The target is a type I restriction enzyme R protein N-terminal domain-containing protein from Bacteroidales.

Target sequence: MLSLNLPVFDTKINVRNGKNVIFDVIRKRYVALTPEEWVRQHFVHFLIAHKGYPNALLANEVMVKLNGTTKRCDTVLYRRDLSARMIVEYKAPHIEITQAVFDQITRYNMVLKVDYLIVSNGMQHYCCRMDYAHQSYTFLQDIPDYNAL

Starting minibinder sequence: DDDENLKIKVVKVKDDDDDDGEEELVDEPLVIIRIGDIFIKIYFESLEELEKKLDEQLDEKLKDNPDKEKIKEKVKEKMKEKVEEFLKEQ

The two are predicted to dock like this:
């Protein structure tokens, strides 16, 4: 298995119809195992087990709708009022996250008005706080604890 | 419905591998339910699955609540309303 820059945990992997599947702790079912899904499962585990994010407010592979605009999002953290607060987007581990890649992902998600955006390939993790008043963002030093949001 | 402690949201899930292509009740949606400080999240493929999973989670999350059955009835009623609203938009 590929080693990531994320905590190791007991992944549940099986074979279905000749294809590898991994247990999604958010959906509580097996999903196709891809390099990107490997990153997602490790990152979601990190958020829950090490950063205190509540599982119940995290969703994988969902559509987020705001003011008539709908976007596909890899992982969403919801606020207590069930609006979207944070989006996490993933890349396969071999894909470098450059400033240009980060800016593209930021532009794609800006219409959804979330407070935070994370981009991760499992080796590099970047978090920004969005500033819609100035159409900009600020990088954070680390992935924030849930209680710091 | 006017209880500020109860909120229910139905969310569409991305569908990467749906082979059926036929009109279905829901296409792997997600329900998120807030009851005060309690949050319940259920991915489901059918109303039967949703109702079963909701019952199980309400029993667990409300096991020490003396109003458990009243809350369960209210939550289930509102959940049905929200799911019907979601299906109408599809």
């Amino acid at each position: 298995m590929l080693s990531l820059n994320l905590p190791v945990f007991d992944t549940k992997i099986n074979v279905r119809n000749g294809k590898n599947v991994i247990f999604d702790v958010i959906r509580k079912r097996y999903v196709a195992l891809t390099p990107e899904e490997w990153v997602r499962q490790h990152f979601v585990h990190f958020l829950i087990a090490h950063k205190g994010y509540p599982n119940a407010l995290l969703a994988n592979e969902v559509m987020v709708k705001l003011n008539g605009t709908t976007k596909r999002c890899d992982t969403v953290l919801y606020r207590r009022d069930l609006s979207a607060r944070m989006i996490v987007e993933y890349k396969a581990p071999h894909i470098e996250i450059t400033q240009a890649v980060f800016d593209q992902i930021t532009r794609y998600n800006m219409v959804l008005k979330v407070d935070y955006l994370i981009v991760s390939n499992g080796m590099q993790h970047y978090c920004c706080r969005m500033d819609y008043a100035h159409q900009s963002y600020t990088f954070l030093q680390d992935i924030p604890d849930y209680n710091a949001l | 419905d006017d209880d500020e402690n109860l909120k229910i949201k139905v969310v569409k899930v991305k569908d990467d591998d749906d082979d059926d292509g036929e009109e279905e009740l829901v296409d792997e949606p997600l329900v998120i339910i807030r009851i005060g400080d309690i949050f319940i999240k259920i991915y489901f493929e059918s109303l039967e699955e949703l109702e079963k999973k909701l019952d199980e989670q309400l029993d667990e999350k409300l096991k020490d609540n003396p109003d458990k059955e009243k809350i369960k009835e209210k939550v289930k009623e509102k959940m049905k309303e929200k799911v019907e609203e979601f299906l109408k938009e599809q």

Every structure and binding outcome described here comes from prediction, with nothing measured in the laboratory.

The first mutant of the starting design, our initial template, changes F to Y at position 39 and Y to R at position 43. Predicted binding is about the same. Both sit in the binder's third strand. Y39 keeps the contact with target L57, trading R80 and L82 for A56. Y43 lay against target I26 and R27 and hydrogen-bonded to the N60 backbone, whereas R43 bonds to the R27 backbone and approaches the like-charged R29. Gains and losses may cancel, and neither substitution is kept.

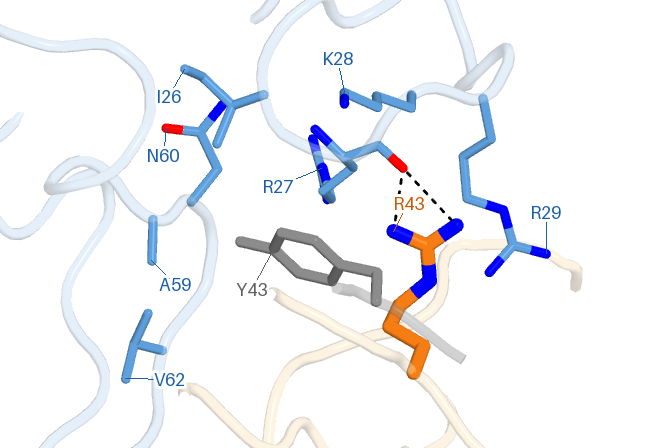
Y to R at position 43 near target I26, R27, R29 and N60, with the old side chain gray, the new one orange and target residues blue. Here and below, any dashes link polar atoms that lie close in one sampled model; the discussion ignores those that don't recur across predictions.

Next comes E to D at position 49, which leaves predicted binding essentially unchanged. Neither acid makes a lasting target contact from this site in the binder's first helix. A salt bridge from binder E45 to target R29 disappears, apparently at little cost. The template stays as it is.

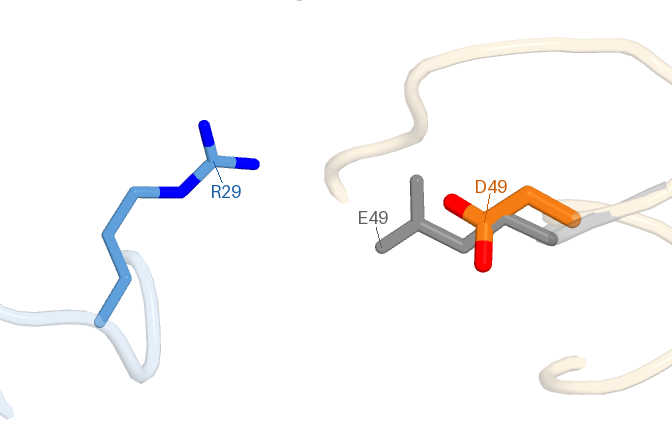
E to D at position 49, shown with target R29.

Substituting V to L at position 11 is expected to hurt. In the binder's first strand, V11 rests against target V62, while the longer leucine meets Y78 instead. Both side chains are hydrophobic, so the difference probably lies in shape: the compact, beta-branched valine suits a strand and fits its neighbor across the interface. Valine stays.

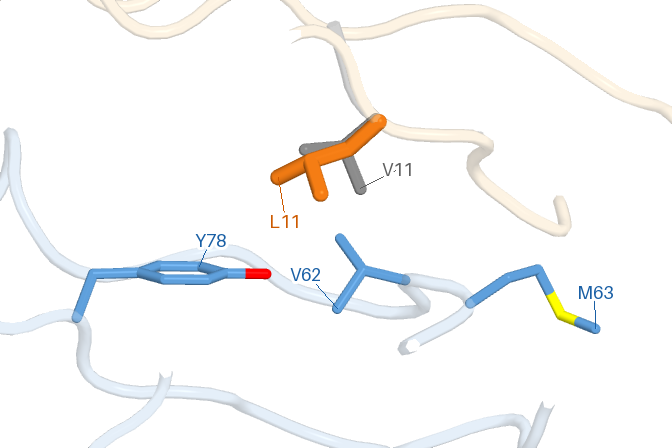
V to L at position 11, with target V62, M63 and Y78.

With V to H at position 13, the mutant is predicted to bind more tightly. Valine, in the loop after the first strand, only grazed target R27 and the stretch from N60 to M63. Histidine lies against target E61 and hydrogen-bonds to its backbone. A ring that offers both a flat surface and polar nitrogens plausibly turns a loose contact into a specific one. H13 enters the template.

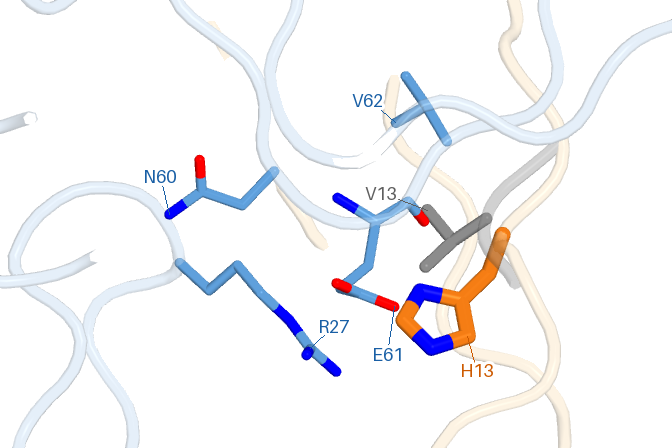
V to H at position 13, with target R27, N60, E61 and V62.

The next mutant combines V to P at position 11 with H to L at position 13, and is predicted to bind much more weakly. P11 loses target V62 and only brushes Y78, while L13 gives up the hydrogen bond to target E61. Proline lacks the backbone NH used in strand pairing, and leucine has no polar side-chain atoms. Either could contribute to the loss, and both are discarded.

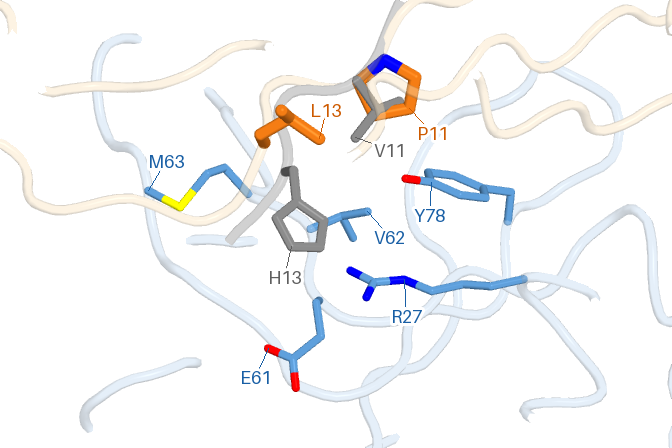
V to P at position 11 and H to L at position 13, with target E61, V62, M63 and Y78.

Changing G to D at position 21 makes no appreciable difference to predicted binding. Neither residue holds on to the target from this acidic binder loop. Nearby, binder E23 gains a salt bridge to target K19, but that brings no evident benefit, and the template keeps glycine.

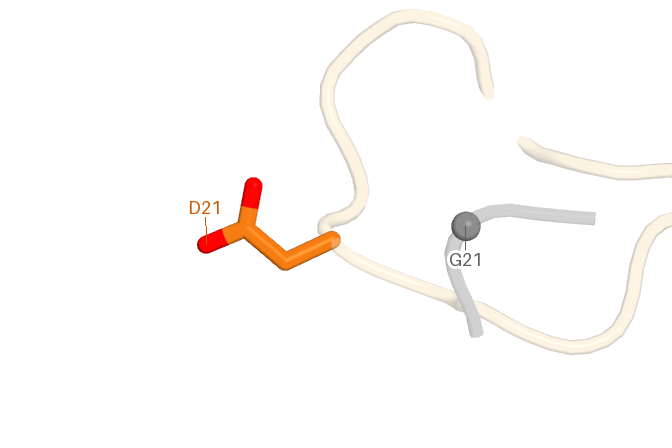
G to D at position 21, with the old binder overlaid on the new pose and no target residue near enough to draw.

At position 41, K to S is expected to help. This third-strand lysine hydrogen-bonded to target N55 and to the backbones of N55 and L58, and also touched A56. Serine retains only the A56 contact, and binder K14 loses its salt bridge to target E61. The contacts alone do not explain the gain. Perhaps confining a long, charged side chain here costs more than its hydrogen bonds return. S41 is carried forward.

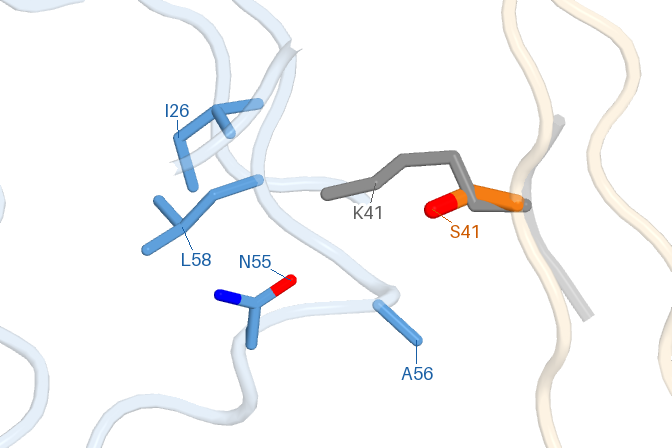
K to S at position 41, with target I26, N55, A56 and L58.

The mutant with L to N at position 30 is predicted to bind far more weakly. Leucine in the binder's second strand makes only glancing contact with target A59 and V62, and asparagine makes no lasting contact. Other contacts shift too: binder H13 moves from target E61 toward V62, K14 leaves V62, and E28 loses its salt bridge to target R27. Leucine may provide hydrophobic support that positions these residues, and it is retained.

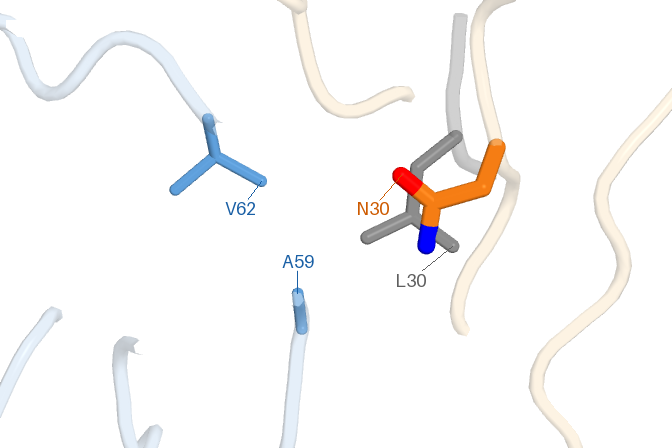
L to N at position 30, with target A59 and V62.

For I to L at position 32, the binding prediction hardly moves. Both isomers reach from the second strand to target Y78 and L82, although binder H13 loses some contact with target E61 in the mutant. This hydrophobic patch seems to accept either branching pattern at the same volume. The template keeps isoleucine.

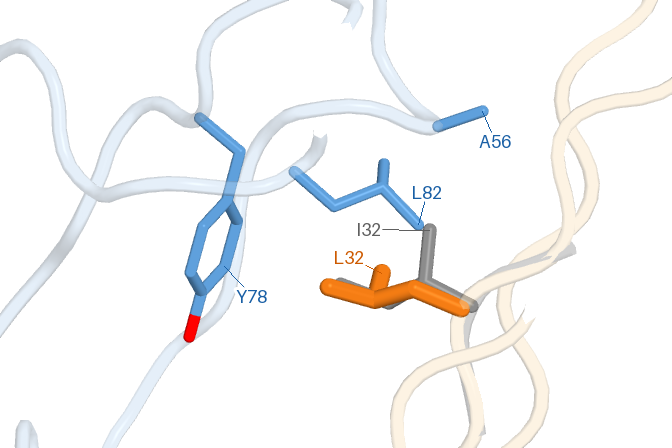
I to L at position 32, with target A56, Y78 and L82.

G to D at position 21 now returns on the template containing S41, and is expected neither to help nor to hurt. The loop residue again has no persistent partner on the target, so the substitution is left out.

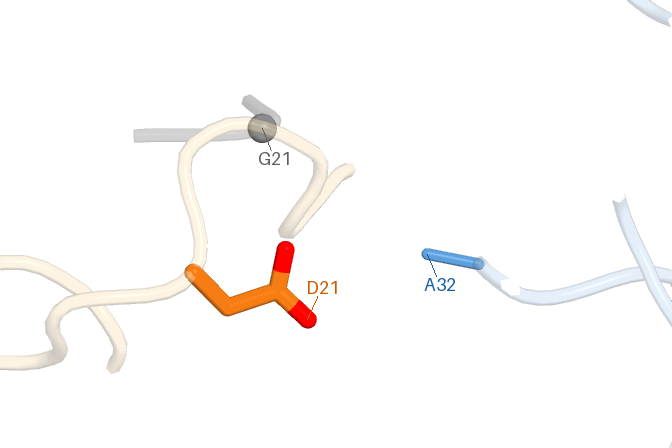
G to D at position 21, with the old binder overlaid on the new pose and target A32 drawn.

Swapping K to R at position 14 gives about the same predicted binding. The loop lysine touches target E61, V62, M63 and R72 and forms a salt bridge with D74. Arginine loses that bridge but stays against M63 and R72, and the backbone-to-backbone hydrogen bond with E61 survives. Main-chain pairing may matter more here than the exact reach of the positive charge. Lysine remains.

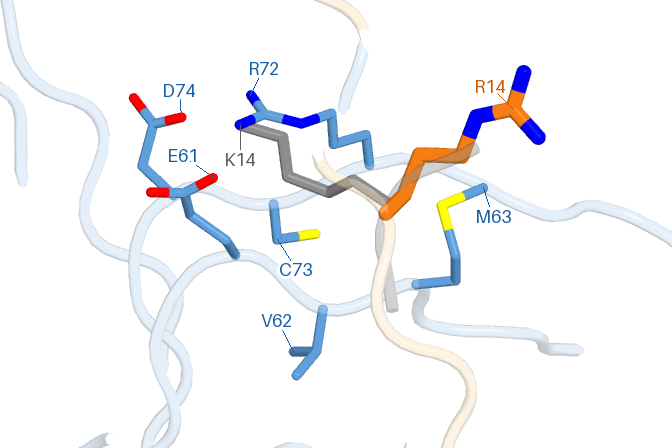
K to R at position 14, with target E61, V62, M63, R72 and D74.

The substitution I to A at position 32 is expected to hurt badly. Isoleucine spans target Y78 and L82, whereas alanine reaches only L82. New hydrogen bonds elsewhere, from binder D15 to target R72 and from binder S41 to the target A56 backbone, do not compensate. Since leucine was tolerated, the likely requirement is enough hydrophobic bulk to cover both target residues. Alanine is dropped.

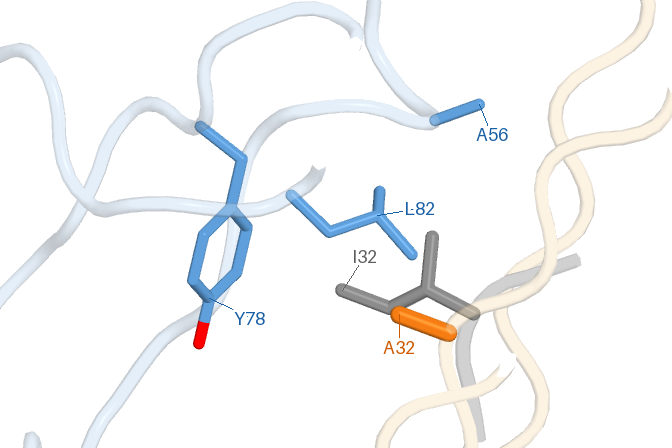
I to A at position 32, with target A56, Y78 and L82.

Two first-strand substitutions follow, K to L at position 7 and V to M at position 11. Together they are predicted to weaken binding greatly. L7 still touches target D81 and L82 but lacks lysine's hydrogen bond to the D81 backbone. M11 leaves target V62 for Y78, just as leucine did. That repeated shift makes position 11 a suspect, though the two effects cannot be separated. Neither is kept.

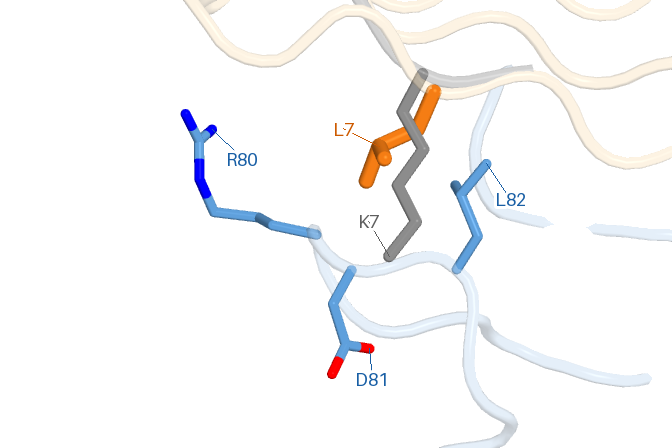
K to L at position 7, with target R80, D81 and L82.

With V to E at position 26, predicted binding stays level. The loop valine only skims target R27 and R29. An acid might seem a natural partner for these arginines, but glutamate forms no lasting contact with either. Opposite charges in the vicinity do not guarantee a salt bridge, and the template is unchanged.

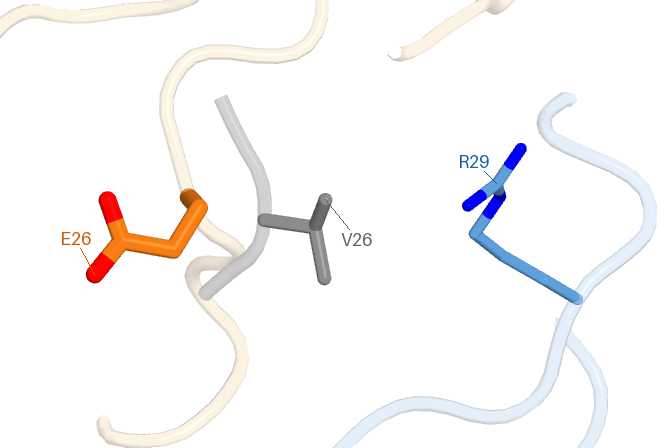
V to E at position 26, shown with target R29.

The next mutant carries I to K at position 8 and is predicted to bind much more weakly. Isoleucine, in the first strand, has only marginal contact with target L82, yet with lysine the binder cannot be placed reliably on the target. Direct contacts do not explain this. Side chains alternate sides along a strand, so with K7 and K9 facing the target, I8 may support the binder's own core, where a charge would be disruptive. Isoleucine stays.

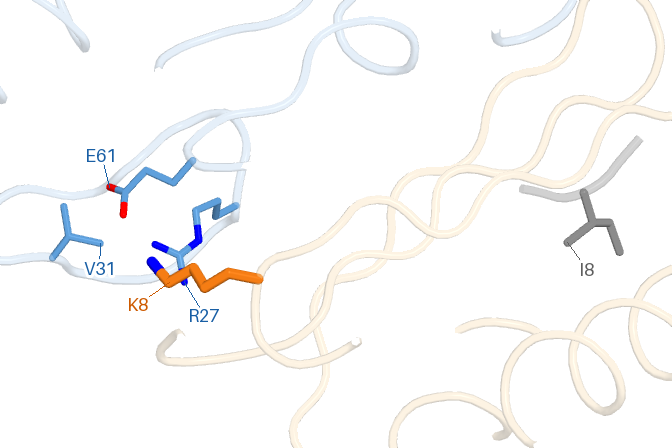
I to K at position 8, with the mutant overlaid on the earlier pose beside target R27, V31 and E61.

Pairing I to L at position 32 with R to V at position 34 is expected to help. In the second strand, L32 covers target Y78 and L82 as isoleucine did. R34 hydrogen-bonded to the backbone of target R80 but also brought two positive side chains together. V34 instead lies against target L82, and binder F39 gains contact with target P54. Leucine alone made no difference on this template, which points to valine, at least alongside L32. It probably relieves repulsion while extending the hydrophobic patch. Both substitutions join the template.

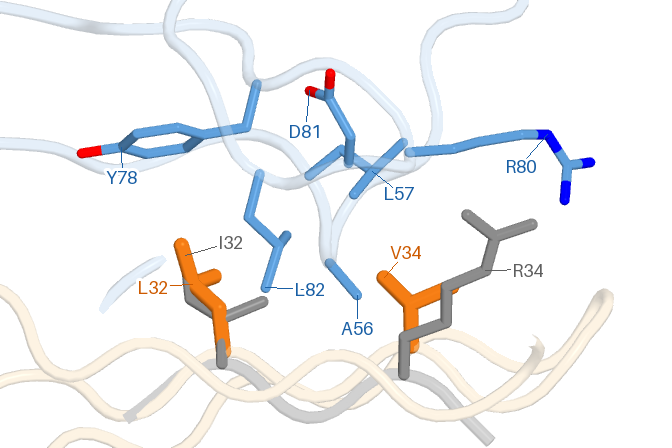
I to L at position 32 and R to V at position 34, with target Y78, R80, D81 and L82.

Another mutant combines H to L at position 13 with I to V at position 38, and is predicted to bind more weakly. L13 touches target V62 in place of histidine's contact and hydrogen bond with E61. Binder K14 also loses target M63, and binder E28 its bridge to target R27. Position 38, in the third strand, has no lasting target contact with either residue. Losing histidine is the likelier cause, but an effect of V38 on the fold cannot be excluded. Neither is adopted.

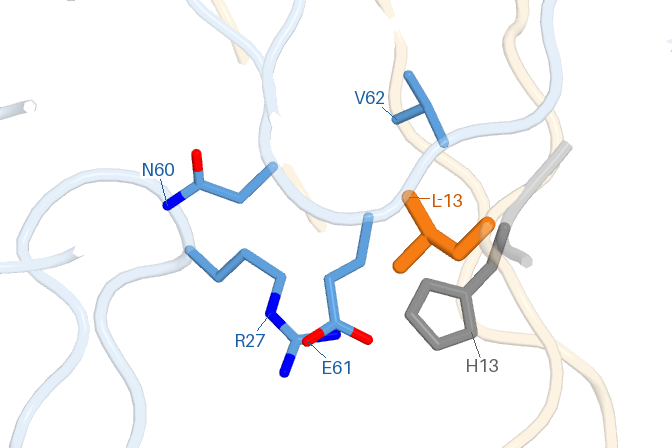
H to L at position 13, with target R27, N60, E61 and V62.

Changing V to K at position 11 is expected to hurt severely. Valine's contact with target V62 gives way to a complex with no dependable predicted arrangement, so no new contacts can be assigned. A long, charged side chain presumably fits poorly where even leucine was unfavorable. Valine is retained.

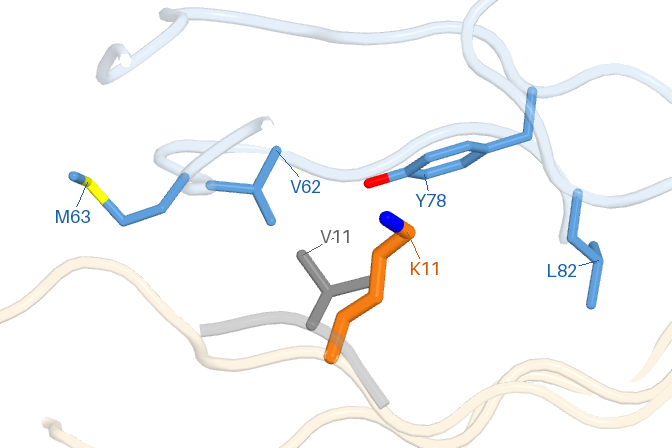
V to K at position 11, with target V62, M63, Y78 and L82.

G to D at position 21 is tried on the template that includes L32 and V34, and predicted binding is much as before. Neither glycine nor aspartate engages the target, consistent with a loop position outside the interface. Glycine stays.

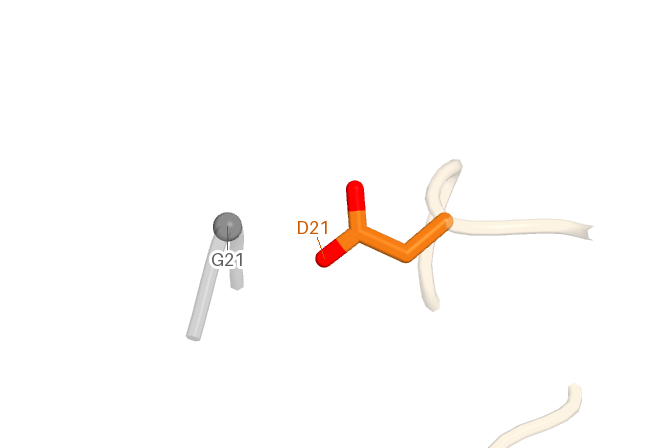
G to D at position 21, with the old binder overlaid on the new pose and no target residue within drawing range.

The best design overall is this last template, with V to H at position 13, I to L at position 32, R to V at position 34 and K to S at position 41. It is predicted to bind far more tightly than the starting design, and its interface is modelled with confidence.

Final sequence: DDDENLKIKVVKHKDDDDDDGEEELVDEPLVLIVIGDIFISIYFESLEELEKKLDEQLDEKLKDNPDKEKIKEKVKEKMKEKVEEFLKEQ

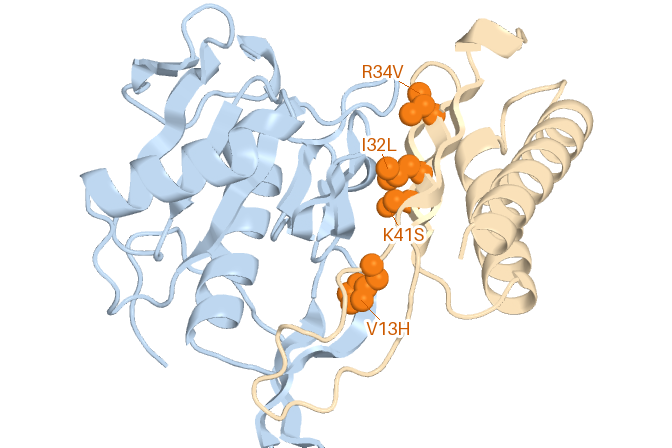
The whole final complex, with the target pale blue, the binder pale orange and side chains that differ from the start as orange spheres.

For this target, the predictions favor a binder whose sheet covers the hydrophobic surface around target V62, Y78 and L82. That means compact valine at binder position 11, isoleucine or leucine at 32, and a neutral, hydrophobic residue such as valine at 34. Binder K7 and K9 also lie against target L82, while F39 meets target P54, L57 and R80, and Y43 meets target I26 and R27.

Beside this surface, the favored design pairs the backbones of binder K12 and K14 with target M63 and E61, and uses histidine at 13 to hydrogen-bond to the E61 backbone. Position 14 accepts lysine or arginine, and small serine is preferred to lysine at 41, against target A56. Binder D17, E28 and D37 form salt bridges with target arginines, though none was tested directly, and adding an acid at 21 or 26 brings no predicted gain.

The predictions argue against longer or charged side chains at binder position 11, too little bulk at 32, and probably a positive charge at 34 beside target R80. They also favor keeping binder I8 and L30 hydrophobic, even though both make little contact with the target.